Substitutions in a minibinder against FlgN

The target was the bacterial flagellar biosynthesis protein FlgN: MKRIEPSHTTPSAIDPQRLLFLVERKKRLVDDFLEATRTAVEVDIEHDDEKNTAEFLRLVEVRESCITEINAVDRELNGTEPAGAKLSRNDAAALRAGLDRTRQNLLEAARLSRNLEDSLTLVCRRLQDRGTRSVSSARAVAGYGGGTPPPRFLDTRS

The starting design was a helical minibinder of 93 residues: DKKKLKRLRLVQIRALRQAFQLVYILFDNFDDDDLDELIEEIIEIIIKAMDDEDEKEEFLEVAEENEDVDPYEYLEALYDYFEKYPKKEKKKE

Predicted starting complex, target first:
């Protein structure tokens, strides 16, 4: 007498070629993110005209698009069981190399993103300071009048 | 300059959000021992974007209070706090 319990599992085993493709695709998207970040660091947004600001915005949008696509790749990877994939030794080595390269480039992109944010922060502070100092009102004289001694003879001209 | 400053701060918020998402990608997809270092760098970036010492201390309190939650909630809490920056620019003198 055989007892068989039916079970329904989702298809979770990933084709080794699909796994390698997704890892390579992620690597290329990370490379594109990194290059967009490197280019953005070079754009002069402090002394820019409108063209440089538009270029900077375009690079920020490239970064955003890369992230969206990386997340899509990761959702497919996480929806599968890569540990169940039967990889040849060569395919496993290629997978590991791709993951290592992706990790290295993500780390570099994170560090360059710090440089980008530092530059933005500095430019924003300089622009804020110029806005404050370029207020042409007479506030500086009138604002201190309470403690200022009166001029020695301005009350009357003789 | 005021229009340019507001525009650049909005771009700064977008770029910082992308840096958060990058750390999130690293944390979620590769169990590497360097993730703590990357999170620390992101926190430093956020602090550097803040001018107000009271806001810096408030952010650090949020970061400390939420560091025990799962990573997605942690990053979201940090982002939500930063999205309110700069909230004190509307004062007319």
């Amino acid at each position: 007498m055989k007892r068989i319990e039916p079970s329904h599992t989702t298809p979770s085993a990933i084709d080794p070629q699909r796994l390698l493709f997704l890892v390579e695709r992620k690597k290329r998207l990370v490379d594109d993110f990194l290059e967009a970040t490197r280019t953005a660091v070079e754009v002069d947004i402090e002394h820019d005209d409108e063209k440089n600001t538009a270029e900077f915005l375009r690079l920020v949008e490239v970064r955003e698009s890369c992230i969206t696509e990386i997340n899509a790749v990761d959702r497919e990877l996480n929806g599968t069981e890569p540990a169940g994939a039967k990889l040849s030794r060569n395919d496993a080595a290629a997978l590991r190399a791709g993951l290592d390269r992706t990790r290295q480039n993500l780390l570099e992109a994170a560090r360059l993103s710090r440089n980008l944010e530092d530059s933005l922060t500095l430019v924003c502070r300089r622009l804020q300071d110029r806005g404050t100092r370029s207020v042409s009102s007479a506030r500086a004289v009138a604002g201190y009048g309470g403690g200022t001694p009166p001029p020695r003879f301005l009350d009357t001209r003789s | 300059d005021k229009k340019k400053l507001k525009r650049l701060r909005l771009v700064q918020i977008r770029a910082l959000r992308q840096a958060f998402q990058l750390v999130y990608i690293l944390f979620d997809n590769f169990d590497d021992d360097d993730l703590d270092e990357l999170i620390e760098e992101i926190i430093e970036i956020i602090i550097k974007a803040m001018d107000d010492e009271d806001e810096k201390e408030e952010f650090l309190e949020v970061a400390e209070e939420n560091e025990d939650v799962d990573p997605y909630e942690y990053l979201e809490a940090l982002y939500d706090y930063f999205e309110k920056y700069p909230k004190k620019e509307k004062k007319k003198e």

The site lay mostly along FlgN's helices, where nonpolar residues such as Phe56, Val60, Ile67, Leu106 and Leu120 were interspersed with charged ones, including Glu64, Arg103, Arg114 and Glu117. The binder met this surface mainly through its first helix. All structures and outcomes reported here came from a computational model and, though plausible, were not verified by experiment. Each step modified the best design so far, called the incumbent, and was judged against it.

Step 1 combined L8E and R14K in the first helix and was expected to reduce affinity sharply. The binder's Leu8 had grazed the target's Ile45, Val123, Cys124 and Leu127, while its Arg14 lay against Val60 and formed a salt bridge with Glu64. The variant could not be placed reliably on FlgN. A carboxylate in nonpolar surroundings was a plausible cause, but the two effects could not be separated, and the starting design stayed.

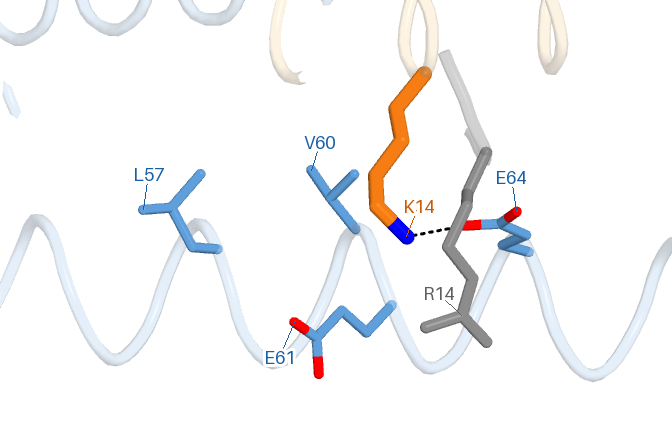
R14K near target Leu57, Val60, Glu61 and Glu64, with the old side chain in gray, the new one in orange and target residues in blue. Only one of the repeated predictions is pictured each time, with dashes for its possible hydrogen bonds; some don't hold up in repeat predictions, and the text doesn't count them.

In step 2, Q12L gave a better predicted binder, which became the incumbent. Gln12, in the binder's first helix, had rested on the target's Leu120 and hydrogen-bonded to Thr121. Leucine packed against both, and binder Leu8 also settled onto Leu120. The added nonpolar contact apparently outweighed the loss of that hydrogen bond and of another, from the backbone of binder Leu16 to target Glu117.

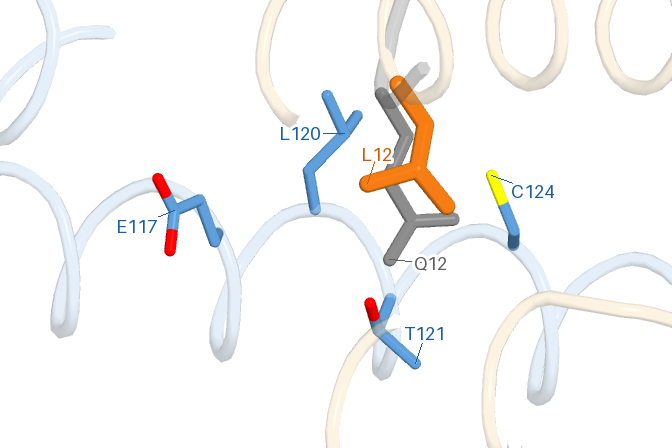
Q12L beside target Glu117, Leu120, Thr121 and Cys124.

Step 3, L12A, underperformed in silico, so leucine was retained. Alanine still reached the target's Leu120 but not Thr121, and binder Leu8 lost its hold on Leu120. Being nonpolar thus seemed insufficient at this position without some length as well.

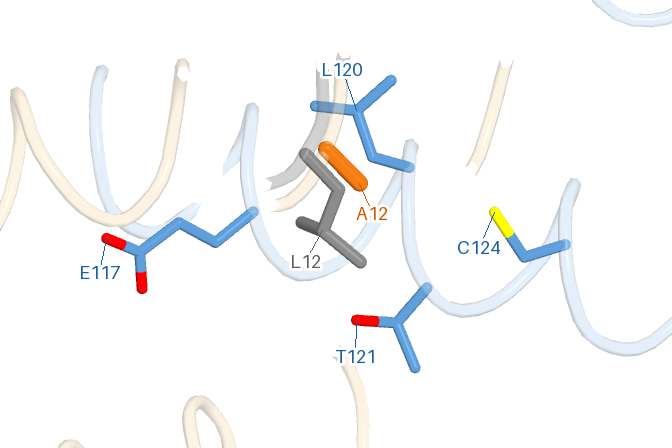
L12A beside target Glu117, Leu120, Thr121 and Cys124.

Step 4 paired A15V with L26M, both in the first helix, and was expected to enhance affinity greatly. Where alanine had only brushed the target's Arg63 and Glu117, valine packed against Val60 and Leu116. Methionine kept leucine's contacts with target Leu106 and Leu107 and extended to Ala110. The binder shifted, bringing its Leu22 onto target Leu106 and its Ile45 onto Asp118. Either substitution could have helped by filling nonpolar space, and both were carried forward.

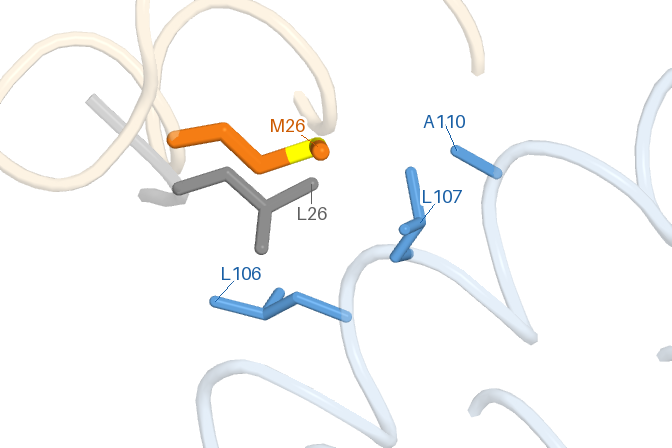
L26M with target Leu106, Leu107 and Ala110.

V11F, in step 5, made a much poorer predicted binder and was discarded. Val11 of the first helix had sat against the target's Phe56 and Leu57. Phenylalanine kept these and added Thr53, but the binder moved, and its Val15 and Leu22 parted from target Val60 and Leu106, respectively. The ring was probably too bulky, gaining a local contact at the expense of fit farther along the helix.

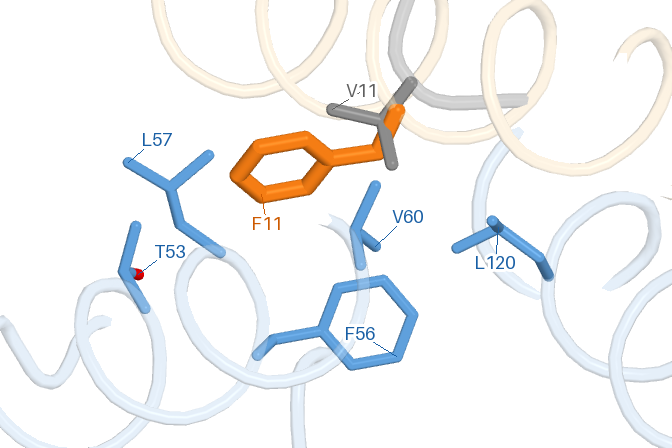
V11F among target Thr53, Phe56, Leu57, Val60 and Leu120.

Step 6 introduced L38A and K48N into the second helix, a pair expected to hurt badly. Alanine gave up leucine's packing against target Ala110, whereas position 48 made only glancing contact near target Arg125 both before and after. In the altered pose, binder Met26 also left target Leu107. Lost nonpolar packing may have been responsible, although neither substitution was tested alone, and neither was kept.

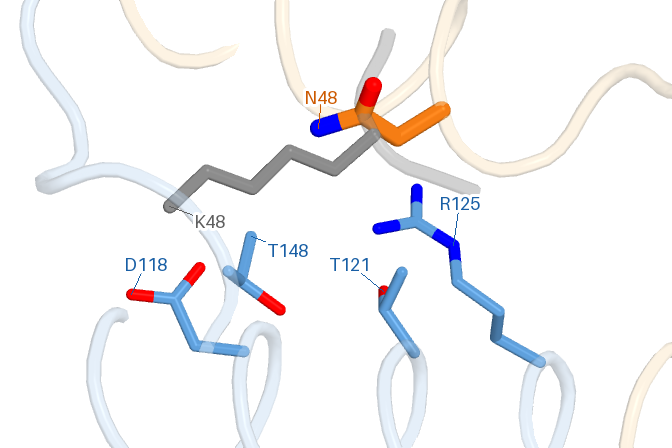
K48N near target Asp118, Thr121 and Arg125.

With K4H, step 7 underperformed by a wide margin in silico. Near the start of the binder's first helix, Lys4 had hydrogen-bonded to the backbone of Ile45 and Glu46 in a target loop and leaned on target Leu127. Of these, histidine kept only the bond to Ile45, lying instead against the loop's His47 and Asp48 as the pose changed. Lysine was retained, its long chain and terminal amine seemingly better suited to reaching the loop's carbonyls.

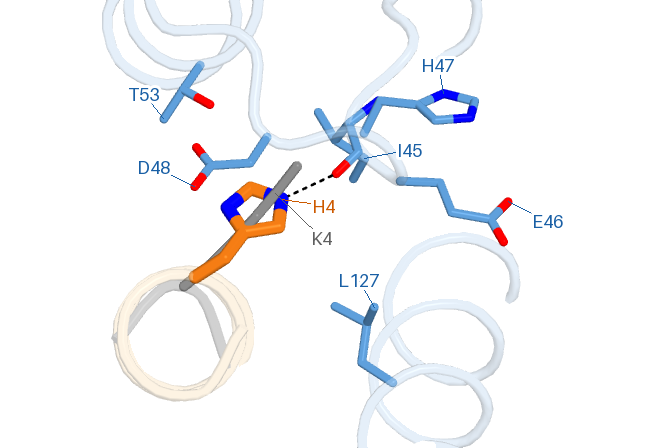
K4H with target Ile45, Glu46, His47, Asp48 and Leu127.

Step 8, L12K with I42G, left predicted affinity about the same, and the incumbent stood. Lysine packed against the target's Leu120 and Thr121, suggesting that its methylene groups could stand in for leucine. Glycine, in the second helix, lost isoleucine's contact with target Arg114. As the binder moved, its Leu38 left target Ala110, while its Asn29 gained a hydrogen bond to target Lys26. Gains and losses may simply have cancelled.

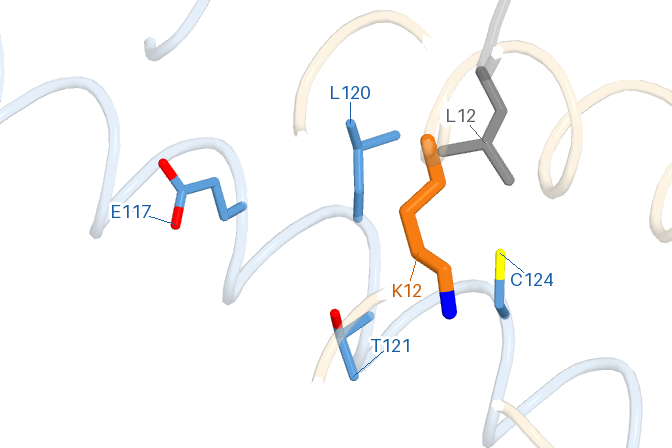
L12K beside target Glu117, Leu120, Thr121 and Cys124.

In step 9, L8A was expected to reduce affinity substantially and was rejected. Leucine had packed against the target's Leu120, which alanine could scarcely reach. The binder shifted, its Lys4 lost the hydrogen bonds to the target loop, and its Val15 left target Val60. Leu8 therefore appeared to seat this end of the first helix, consistent with the result of step 1.

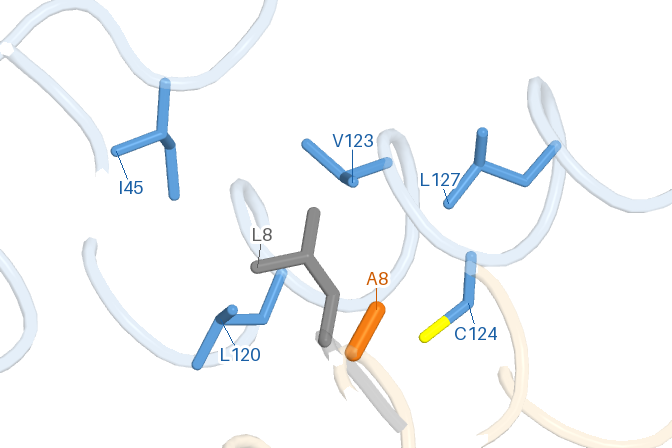
L8A among target Ile45, Leu120, Val123, Cys124 and Leu127.

Step 10 brought together M26I and E40I, yielding a far poorer predicted binder that was set aside. Methionine had spanned the target's Leu106, Leu107 and Ala110, but isoleucine reached only Leu106. Position 40, in the second helix, had no lasting contact with FlgN in either form. The shorter, β-branched side chain at 26 was the more evident suspect, though an effect of Ile40 on the binder's own fold remained possible.

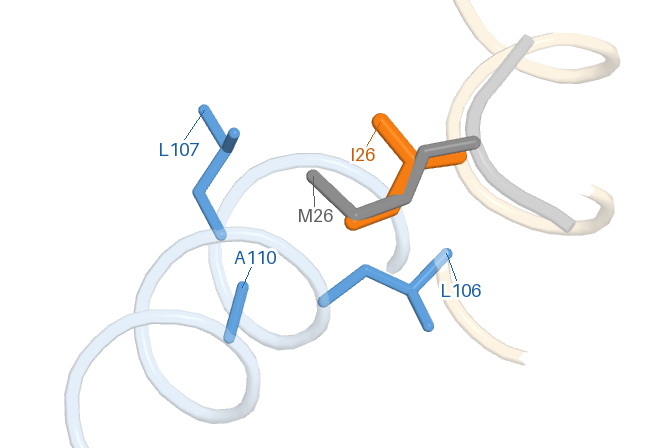
M26I with target Leu106, Leu107 and Ala110.

A19G and E40Q, in step 11, performed on a par with the incumbent in silico and were not adopted. Like alanine, glycine at position 19 of the first helix merely skimmed the target's Arg63, Ser113, Arg114 and Glu117, and position 40 again stayed clear of FlgN. Binder Leu22 lost contact with target Leu106 at no apparent cost. Neither original side chain seemed to contribute much.

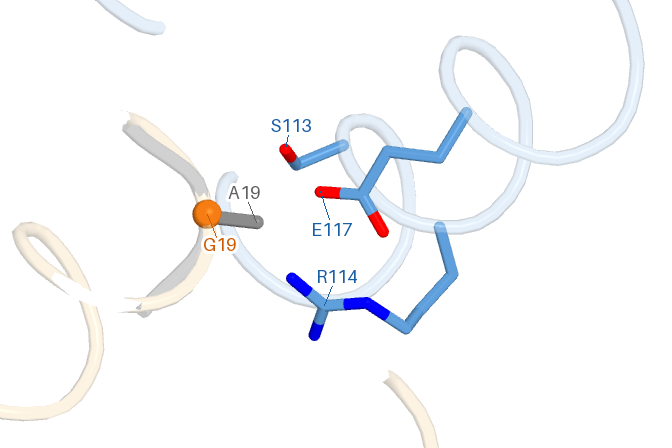
A19G near target Ser113, Arg114 and Glu117.

Step 12 made R9Q and R14W in the first helix, and together they were expected neither to help nor to hurt appreciably. Glutamine lost arginine's hydrogen bond to target Gln128. Tryptophan exchanged the salt bridge with target Glu64 for a hydrogen bond and spread across Val60, Glu61, Glu64, Phe153 and Leu154. Its broad surface may have offset the lost polar interactions, but the incumbent kept its place.

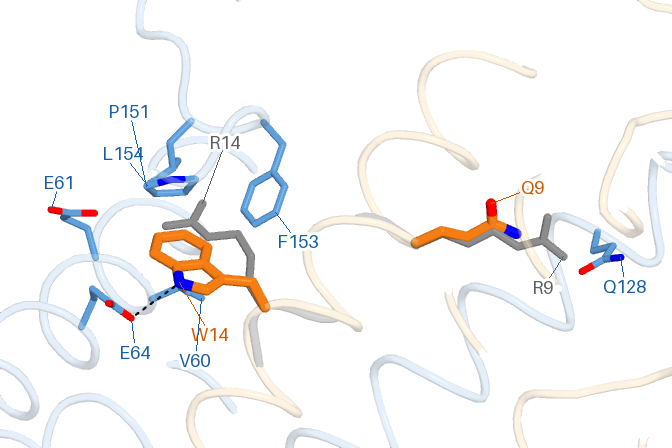
R14W and R9Q, with the old binder superimposed on the new pose, near target Val60, Glu61, Glu64, Gln128, Phe153 and Leu154.

Step 13, V15W with A19E, underperformed severely in silico and was dropped. Tryptophan kept valine's target partners, Val60 and Leu116, and added others including Ala40, Phe56 and Ser113. Glutamate formed a salt bridge with target Arg114, which alanine had hardly touched. Yet the pose changed, and the binder's Asn29 and Phe30 lost contacts with target Arg103, Phe30 also leaving Leu107. Extra bulk in the middle of the first helix had probably levered its far end away.

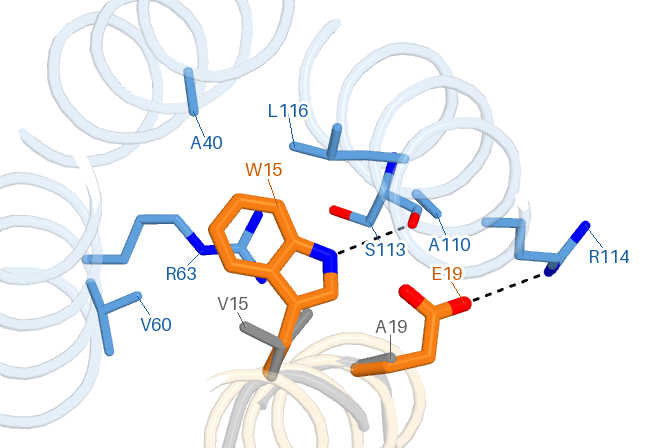
V15W and A19E among target Ala40, Val60, Arg63, Ser113, Arg114 and Leu116.

In step 14, the binder substitutions F30Y and E64A were expected to hurt considerably, and neither was kept. Phe30, in the loop after the first helix, had lain against the target's Arg103, Leu106 and Leu107, whereas tyrosine found no stable contact. Binder position 64, in the third helix, was outside the interface throughout. The added hydroxyl may have suited the leucine patch poorly, though an indirect effect of E64A could not be excluded.

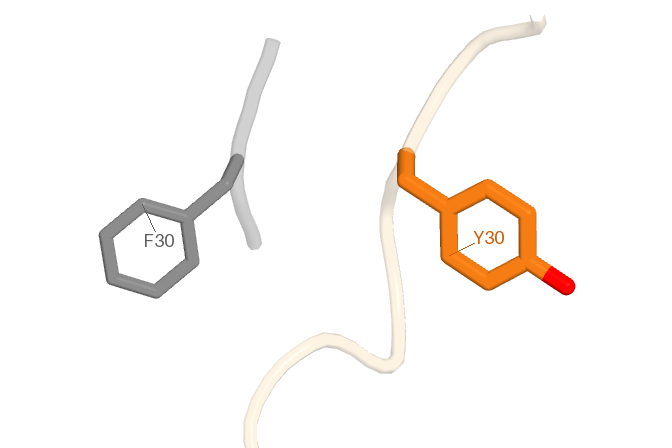
F30Y, with the old binder superimposed on the new pose and no target residue near enough to draw.

Step 15 combined L12Y and I25L in the first helix and gave a much poorer predicted binder, leaving the incumbent in place. Tyrosine kept the contact with target Leu120 and added hydrogen bonds to Thr121 and the backbone of Glu117. Binder Ile25 had bridged target Ile67, Ile70 and Leu106, but leucine held only Ile70. The second helix also lost packing against target Ala110 and Arg114. The ring's bulk, the altered branching at 25, or both could have unseated the binder.

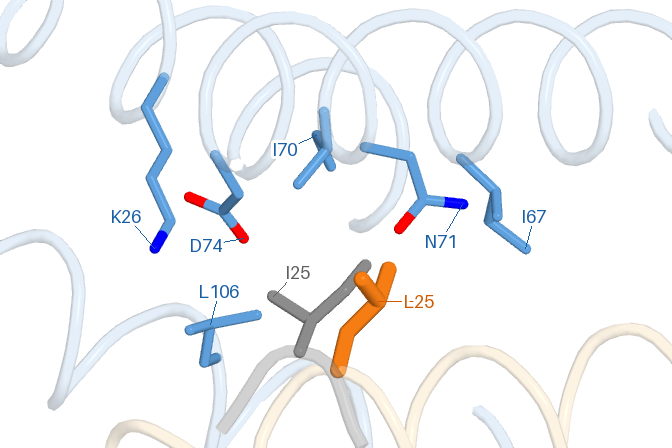
I25L among target Lys26, Ile67, Ile70, Asn71, Asp74 and Leu106.

Y74E, in step 16, was expected to reduce affinity markedly and was rejected. Neither side chain at this position in the binder's fourth helix made persistent contact with FlgN, so direct interactions did not explain the result. Elsewhere, binder Ile42 and Ile45 lost packing against target Arg114 and Asp118, and binder Lys56 approached the similarly charged target Arg125. The tyrosine may have supported the binder's fold.

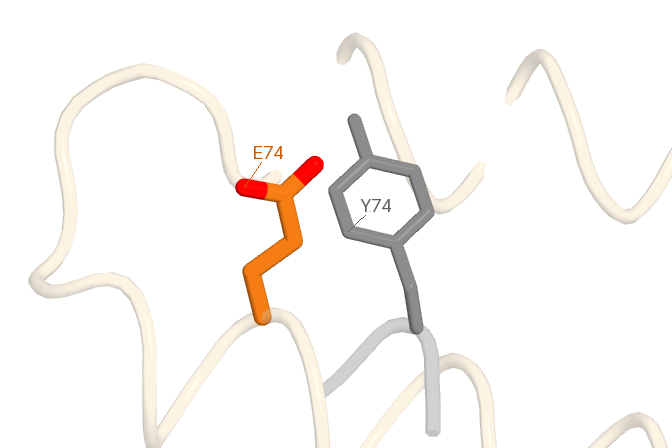
Y74E, with the old binder superimposed on the new pose and no target residue near enough to draw.

Step 17, I42L with E55D, outperformed the incumbent in silico and replaced it. Leucine, in the second helix, gave up isoleucine's contact with target Arg114, and position 55, in the third, engaged FlgN in neither form. The binder shifted so that its Asp34 formed a salt bridge with target Arg103, although its Asp28 neared the like charge of target Asp74 and its Val15 left Leu116. These mixed changes did not clearly explain the gain, and neither substitution could be credited alone.

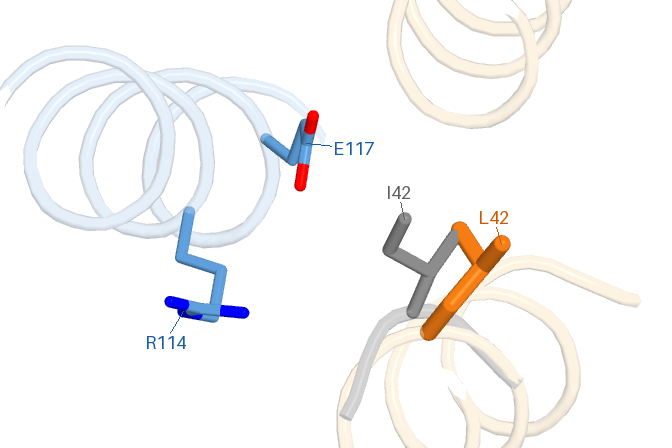
I42L near target Arg114 and Glu117.

The best design, a far better predicted binder than the start, carried Q12L, A15V, L26M, I42L and E55D: DKKKLKRLRLVLIRVLRQAFQLVYIMFDNFDDDDLDELIEELIEIIIKAMDDEDDKEEFLEVAEENEDVDPYEYLEALYDYFEKYPKKEKKKE

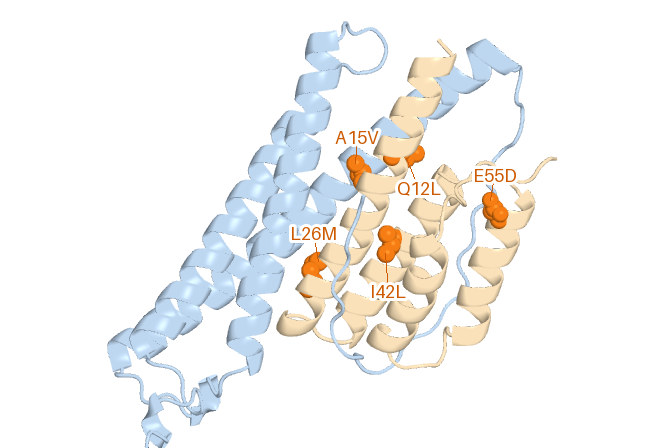
The whole final complex, with FlgN in pale blue, the binder in pale orange and the side chains that differ from the start as orange spheres.

Overall, the predictions favored a first helix presenting medium-sized nonpolar side chains to FlgN. The binder's Leu8, Leu12 and Val15 gathered around target Leu120, its Val11 met Phe56 and Leu57, and its Leu22 met Phe33, Ala109 and Ala110. Farther along, binder Ile25, Met26 and the loop residue Phe30 covered the region around target Leu106. Polar residues completed the interface, with binder Lys4 reaching the target loop, Arg7 and Arg14 pairing with target glutamates, Gln18 bonding to target Arg63 and Asp34 to target Arg103. Within paired substitutions, lysine at 12, tryptophan at 14 and glycine at 19 were tolerated.

The predictions disfavored shortening the binder's Leu8 or Leu12 to alanine, and placing histidine at 4, phenylalanine at 11 or glutamate at the outlying position 74. Less directly, paired substitutions argued against large rings at 12 and 15, a negative charge at 8, leucine at 25, isoleucine at 26, tyrosine at 30 and alanine at 38. The preferred side chains appeared to be those long enough to reach FlgN's nonpolar surface, yet compact enough to leave both ends of the helix seated.